The target is UPF0102 protein A3D21_04765, from Nitrospirota.

Target sequence: MVKESTRAKGKLGEDAAIKYLMANNYLIIERNYKNRLGEIDLIARDGDTIVFIEVKSRSTLHYGNPEAAVDLRKQNKIIRVALSYINEKKCSDHPCRFDVVSIYGNKLEVIKNAFEIQERFLW

Starting minibinder: MSEEKKYLDLKEVFEEAKKILEGFFSPEKLERVAEKILSSPELIEKLKKFLKEFGVVFKIKNNTVELNEGDDPNYAKQVILQFYVEVLREE

Backbone model:
Amino acid sequence: MVKESTRAKGKLGEDAAIKYLMANNYLIIERNYKNRLGEIDLIARDGDTIVFIEVKSRSTLHYGNPEAAVDLRKQNKIIRVALSYINEKKCSDHPCRFDVVSIYGNKLEVIKNAFEIQERFLW
Amino acid sequence: MSEEKKYLDLKEVFEEAKKILEGFFSPEKLERVAEKILSSPELIEKLKKFLKEFGVVFKIKNNTVELNEGDDPNYAKQVILQFYVEVLREE
């Protein structure tokens, strides 16, 4: 019996997210982007906007509220990686946004503007 | 009136793509990959499979994608742009 690896399982969810995002006019620029500050699951263009995307599998987050709770520590890591990416690619002229793709069962949901850059990062 | 066929010129789509992707990939890679796709029967066949996977009904002739009346040219262009990025990432 061959167990499906965690990496293989994550890739299947990521592939589904990519297909859904493409059908919703995202252009996926990067997959599994990493730098010294951390990693971002997907980086995309939505029109002129650069979108940094966390893909999150929901199993039981039944808080009663929406939904794609990326905890603040993870948000801060994603923001730091995103700012480094923007500087490295010299694309600071573009608006940017942070989205979450929530996957549970066979359902995909995109939460646009799931979180925003805190003022303390804008210096 | 709505019977009019719609066309996308792959060369023009890739020129637009190079502008969109400026800063994300080097200029020489953007150019090299665009030329490679336009001149490679293997990559054109992969593009055809990609378009079919995303539900686009088409013909490709002389680097021109002919769409059916019911197809959305903006969606088809988006799928072609994504294919270009996929090849860029593999190179």

Every structure and binding effect described here is a computed prediction, not an experimental finding.

Round 1. Would L21F in the binder's first helix help or hurt the interaction?

Result: Neither, really. Predicted binding is about the same, so the starting design stays. Leucine only grazes the target's L27 and I29, while phenylalanine settles against them. The binder's I20 and F24 also gain contacts, but its V85 loses touch with target L27.

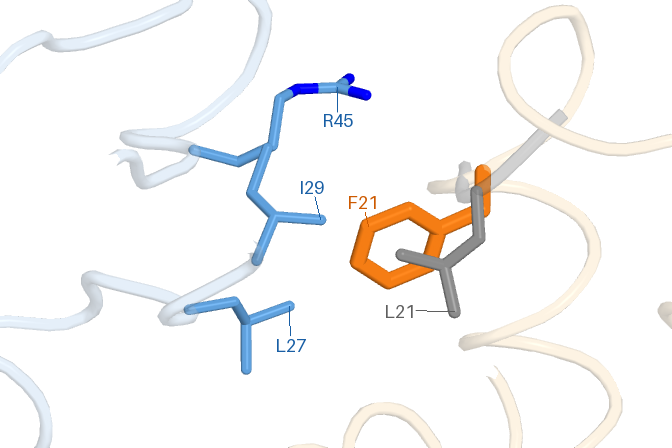
L21F with target L27, I29 and R45; the old side chain is gray, the new one orange and the target's residues blue. Only one of the repeated predictions is pictured each time, with dashes for its possible hydrogen bonds; the description keeps to bonds found in a majority of the models.

Round 2. Does the binder gain or lose affinity with E53W in helix 3?

Result: It loses predicted affinity. Glutamate just reaches the target's K19, and tryptophan lies against it. A negative side chain may suit that positive lysine better than a bulky ring does.

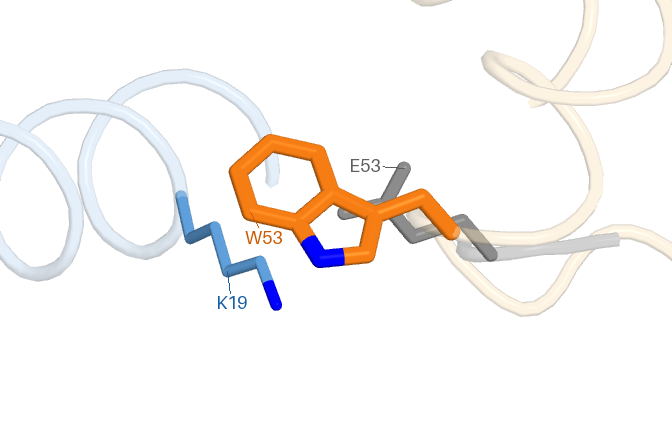
E53W beside target K19.

Round 3. Q82I in helix 4: good idea or bad idea?

Result: Bad idea; modelled binding drops. Glutamine rests against the target's M22, L27 and I28 and hydrogen-bonds to the I28 backbone. Isoleucine's side chain cannot make that bond, which may be why the binder docks differently, with I82 against target L37 and R80.

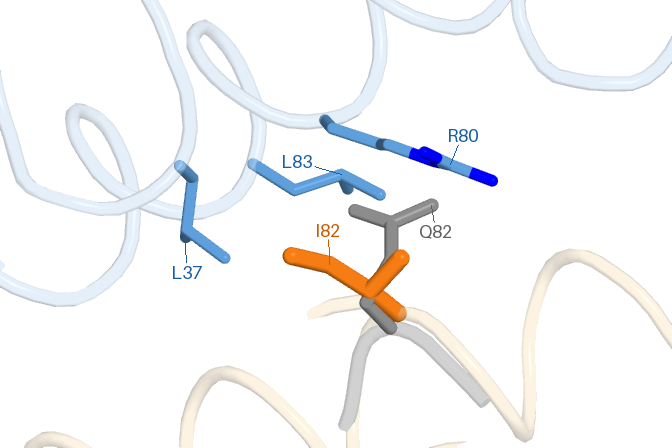
Q82I with target L37, R80 and L83, the old binder overlaid on the new pose.

Round 4. Is R89Q in helix 4 likely to hurt the interaction?

Result: Yes, it is predicted to hurt. Arginine leans on the target's R31 despite their shared positive charge. Glutamine instead hydrogen-bonds to the backbone of target I29. The lost packing may be worth more than the relief from repulsion.

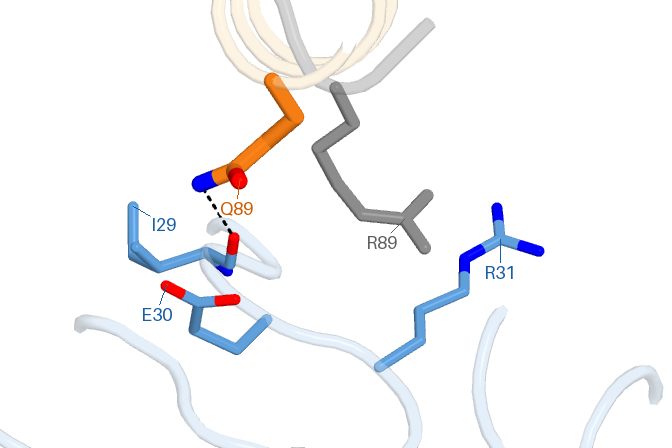
R89Q with target I29, E30 and R31.

Round 5. Could Q82N strengthen the binder's hold?

Result: Yes, predicted binding rises sharply, making this the best design so far. Asparagine keeps contact with target M22 and L27 and the hydrogen bond to the I28 backbone, and it also bonds to the Y26 backbone. The shorter amide seems to fit this stretch of backbone better, even though it gives up packing against I28 and binder V85 leaves target I29.

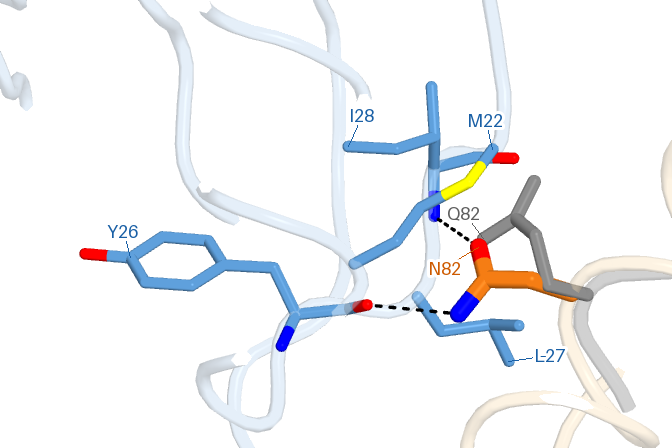
Q82N with target M22, Y26, L27 and I28.

Round 6. Consider V85R in the binder's helix 4. Does it raise, lower or preserve binding?

Result: It greatly lowers predicted binding relative to the Q82N design. Valine sits against the target's L27, whereas the arginine variant cannot be placed reliably on the target. A long, charged side chain probably suits this hydrophobic spot poorly.

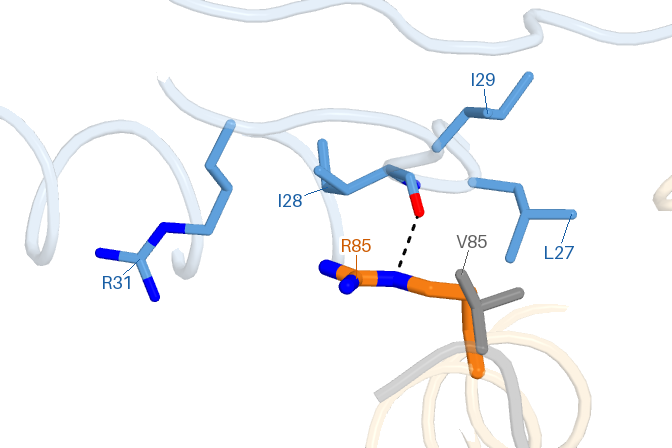
V85R with target L27, I28, I29 and R31.

Round 7. Would F50V in the binder's helix 3 help or hurt?

Result: It is predicted to hurt badly. Phenylalanine reaches the target's M22, while valine makes no lasting contact with the target. It is probably too short to cover the methionine's greasy side chain.

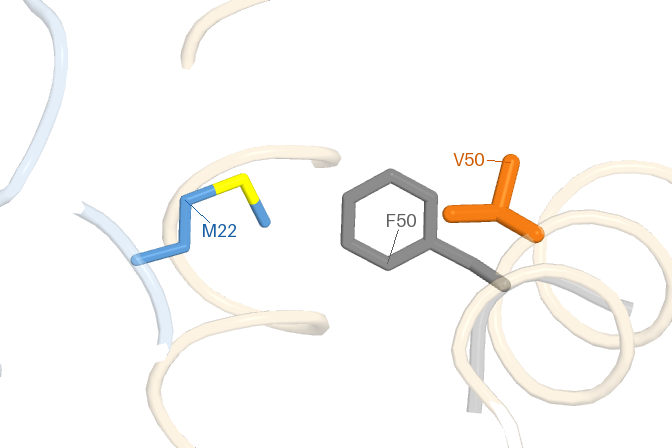
F50V beside target M22.

Round 8. Does Q78F in helix 4 gain or lose affinity?

Result: It loses a great deal of predicted affinity. Glutamine hydrogen-bonds to the backbone of target N25 and Y26. Phenylalanine still touches N25 but cannot form those bonds, which likely explains the drop, despite binder V85 regaining contact with target I29.

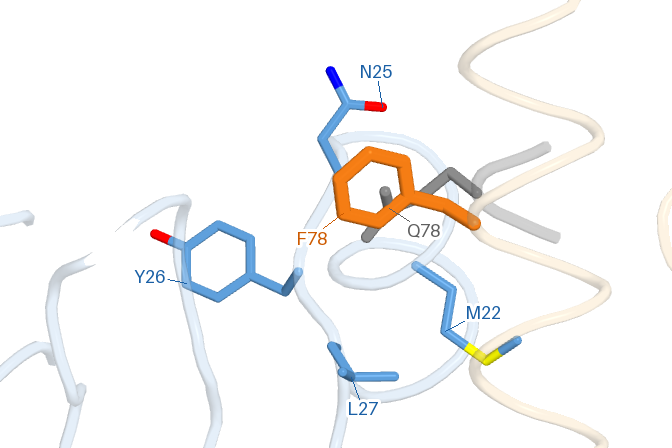
Q78F with target M22, N25, Y26 and L27.

Round 9. E86Q in helix 4: good idea or bad idea?

Result: Bad idea; computed binding falls steeply. Glutamate forms a salt bridge with the target's R31, while the similarly sized but neutral glutamine finds no stable partner, suggesting that the charge matters. Binder Q78 also loses its bonds to the target backbone, and a new salt bridge from binder E53 to target K19 does not compensate.

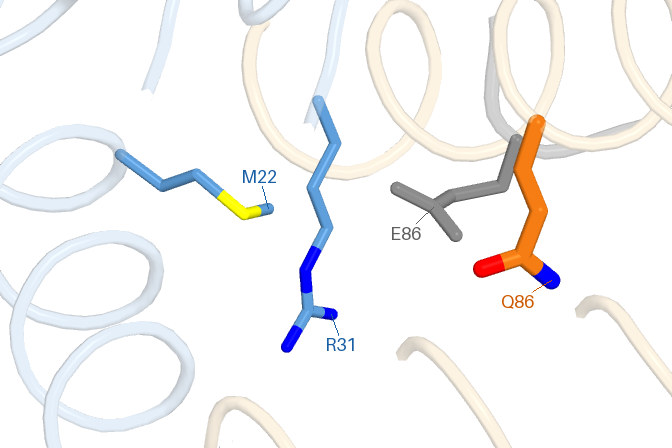
E86Q with target M22 and R31.

Round 10. Is F24T, in a binder loop, likely to hurt the interaction?

Result: Yes, the predicted loss is large. Phenylalanine nestles among the target's R45, I50 and Y85. Threonine only skims I29, R45 and Y85, and is probably too small and polar to fill the space.

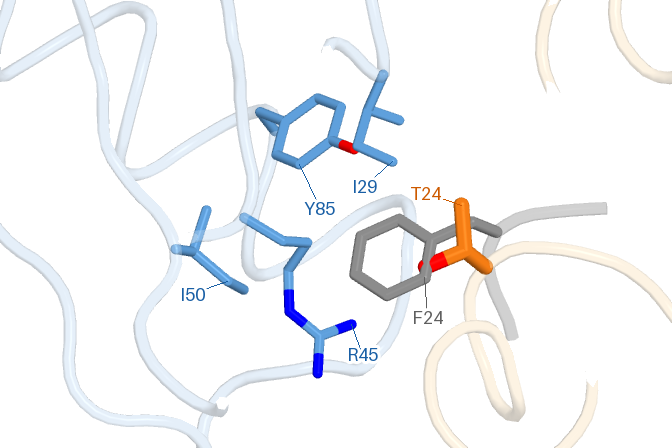
F24T with target I29, R45, I50 and Y85.

Round 11. Could F54L in helix 3 boost binding?

Result: No, modelled binding is far weaker. Both side chains lie against the target's K19 and M22, so the contacts alone do not explain the result. The ring's broader surface may matter.

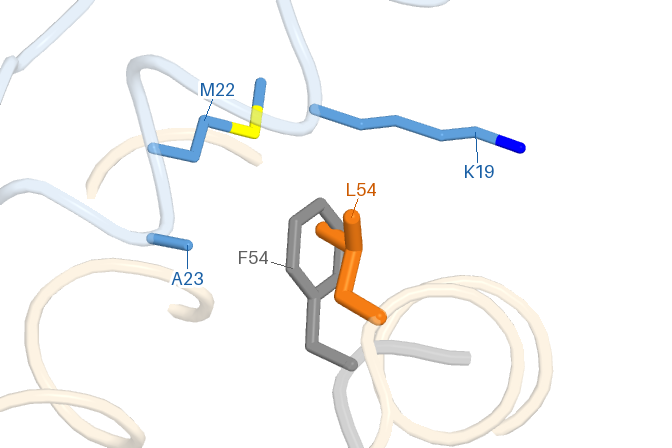
F54L with target K19, M22 and A23.

Round 12. Consider E86K. Does it raise, lower or preserve binding?

Result: It lowers predicted binding sharply. Where glutamate paired with the target's R31, lysine brings a matching positive charge, and no dependable docking emerges. Together with E86Q, this suggests that the position needs an acid.

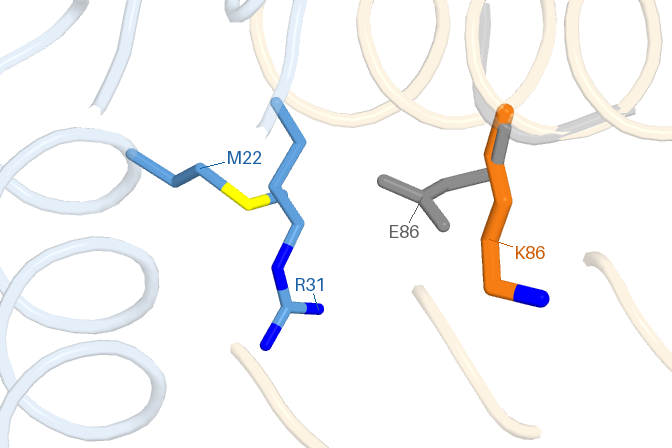
E86K with target M22 and R31.

Round 13. Would Q78N help or hurt the interaction?

Result: It is predicted to help, and it joins Q82N in the best design so far. Asparagine still touches target N25 and hydrogen-bonds to the Y26 backbone, but trades the backbone bond with N25 for a bond with M22. The shorter side chain may hold its amide in a more favorable position.

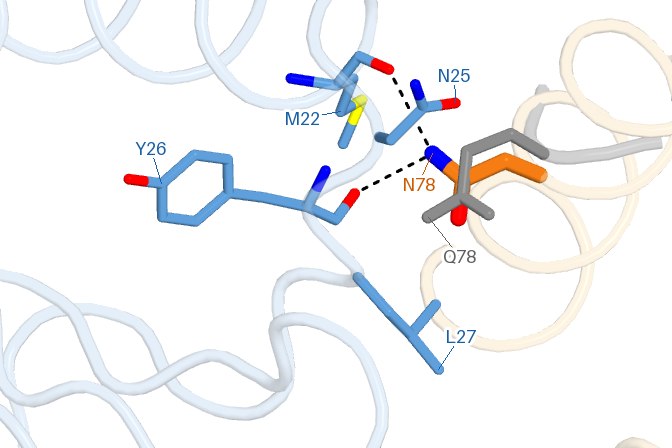
Q78N with target M22, N25, Y26 and L27.

Round 14. Does this design gain or lose affinity with N78Y?

Result: Its predicted affinity falls a long way. Tyrosine lies against the target's N25 and Y26, but asparagine's bonds to the M22 and Y26 backbone are gone. As with phenylalanine here, ring contact seems a poor substitute for hydrogen bonding.

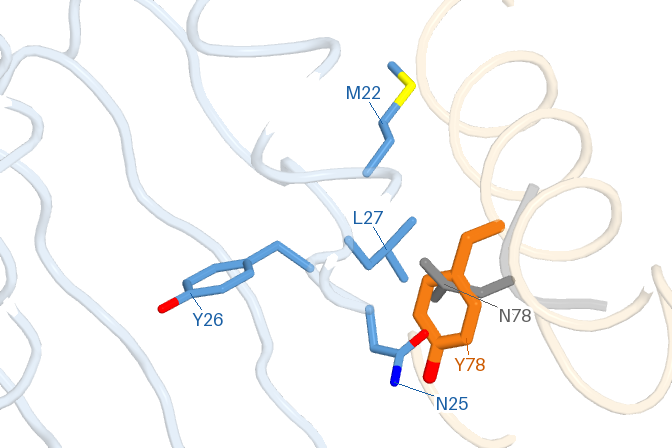
N78Y with target M22, N25, Y26 and L27.

Round 15. N78V: good idea or bad idea?

Result: Bad idea; binding is expected to be much weaker. Valine keeps only the contact with target N25. Since a small side chain fares poorly along with the large rings, the missing backbone bonds are a likelier cause than bulk.

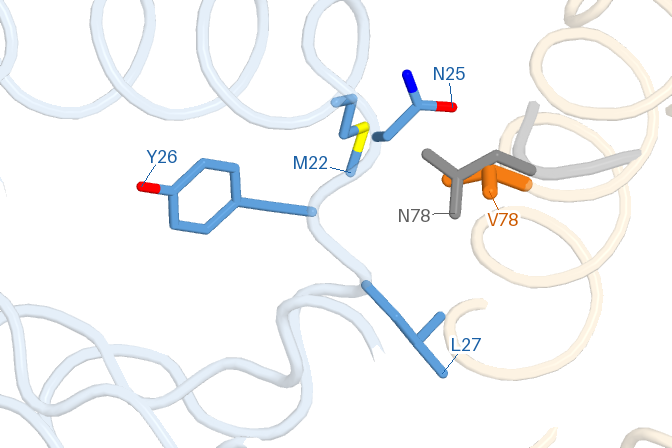
N78V with target M22, N25, Y26 and L27.

Round 16. Is F24Q likely to hurt the interaction?

Result: Yes, modelled binding weakens. In the best design so far, phenylalanine rests on the target's I29, I50 and Y85. Glutamine offers a hydrogen bond to Y85 instead, apparently too little to repay the lost hydrophobic contact.

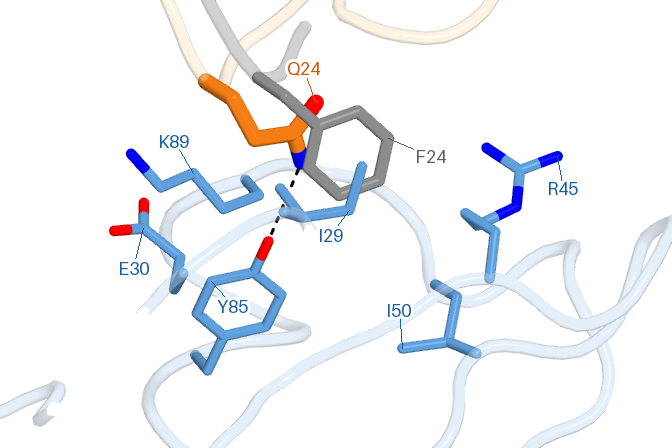
F24Q with target I29, E30, R45, I50, Y85 and K89.

Round 17. Could N82Y boost binding?

Result: No, predicted binding drops sharply. Tyrosine presses against target I18, M22 and I28 but forfeits the backbone bonds to Y26 and I28. Binder Y75, N78 and V79 gain packing with target M22, while N78 loses its hold on target N25 and Y26, and binder V85 leaves target L27. The ring seems to disturb its neighbors' contacts as well as its own.

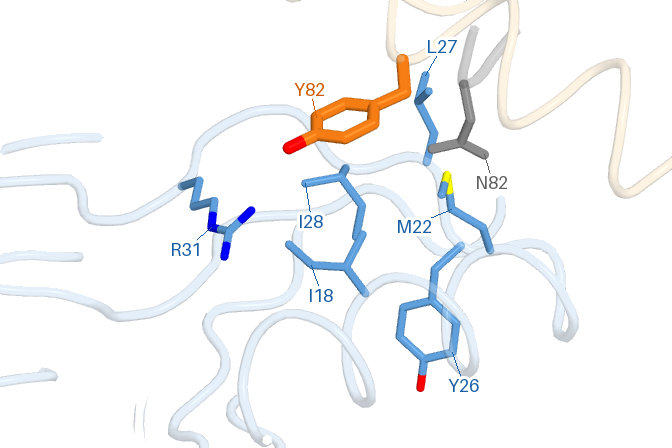
N82Y with target I18, M22, Y26, L27, I28 and R31.

Round 18. Consider K46E in helix 3. Does it raise, lower or preserve binding?

Result: It lowers predicted binding. Neither lysine nor glutamate touches the target consistently, so the contacts do not explain the cost of this charge reversal.

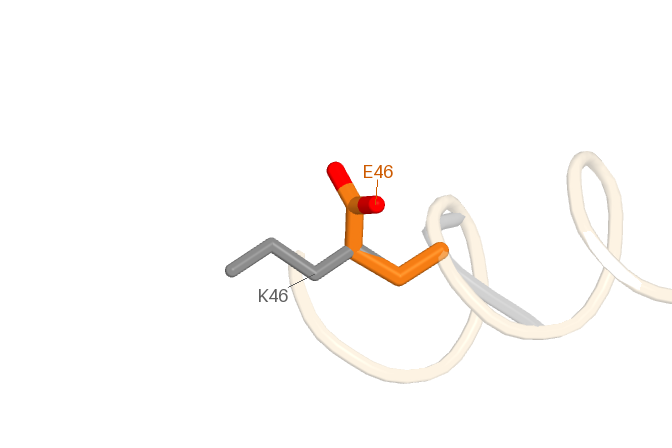
K46E, with the old binder overlaid on the new pose and no target residue near enough to draw.

Round 19. Would F24V help or hurt the interaction?

Result: It is predicted to hurt. Valine keeps contact with the target's I29 but loses I50 and Y85. Being hydrophobic is apparently not enough without the ring's reach.

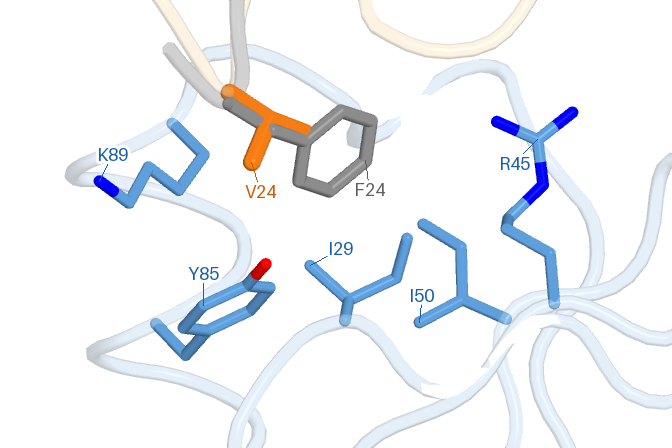
F24V with target I29, R45, I50, Y85 and K89.

The best design overall carries the replacements Q82N and Q78N. It is predicted to bind far better than the start, with a confidently modelled interface.

Final sequence: MSEEKKYLDLKEVFEEAKKILEGFFSPEKLERVAEKILSSPELIEKLKKFLKEFGVVFKIKNNTVELNEGDDPNYAKNVILNFYVEVLREE

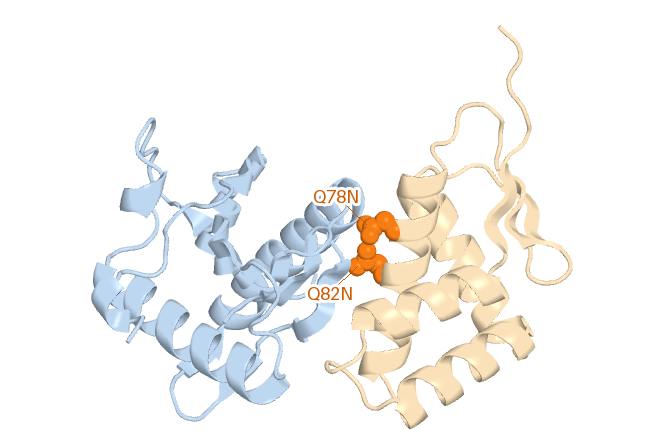
The final complex, with the target pale blue, the binder pale orange and the side chains from Q78N and Q82N as orange spheres.

Above all, the predictions favor short amides that hydrogen-bond to the target's backbone at M22, Y26 and I28. At binder positions 78 and 82, asparagine does better than glutamine, and every aliphatic or aromatic replacement tried does worse than the amide it replaces.

Around those bonds, they favor phenylalanine at binder position 24 against target I29, I50 and Y85, and at binder positions 50 and 54 near target M22. Binder V85 suits the hydrophobic target L27, and binder E86 supplies the negative charge for target R31. The binder's E53, which pairs with target K19 in the final model, is worth keeping, as are its R89 and K46, though each is compared with only one alternative.

The predictions argue against shrinking the phenylalanines, putting arginine at binder position 85, neutralizing or reversing the charge of E86, and trading backbone hydrogen bonds for extra bulk.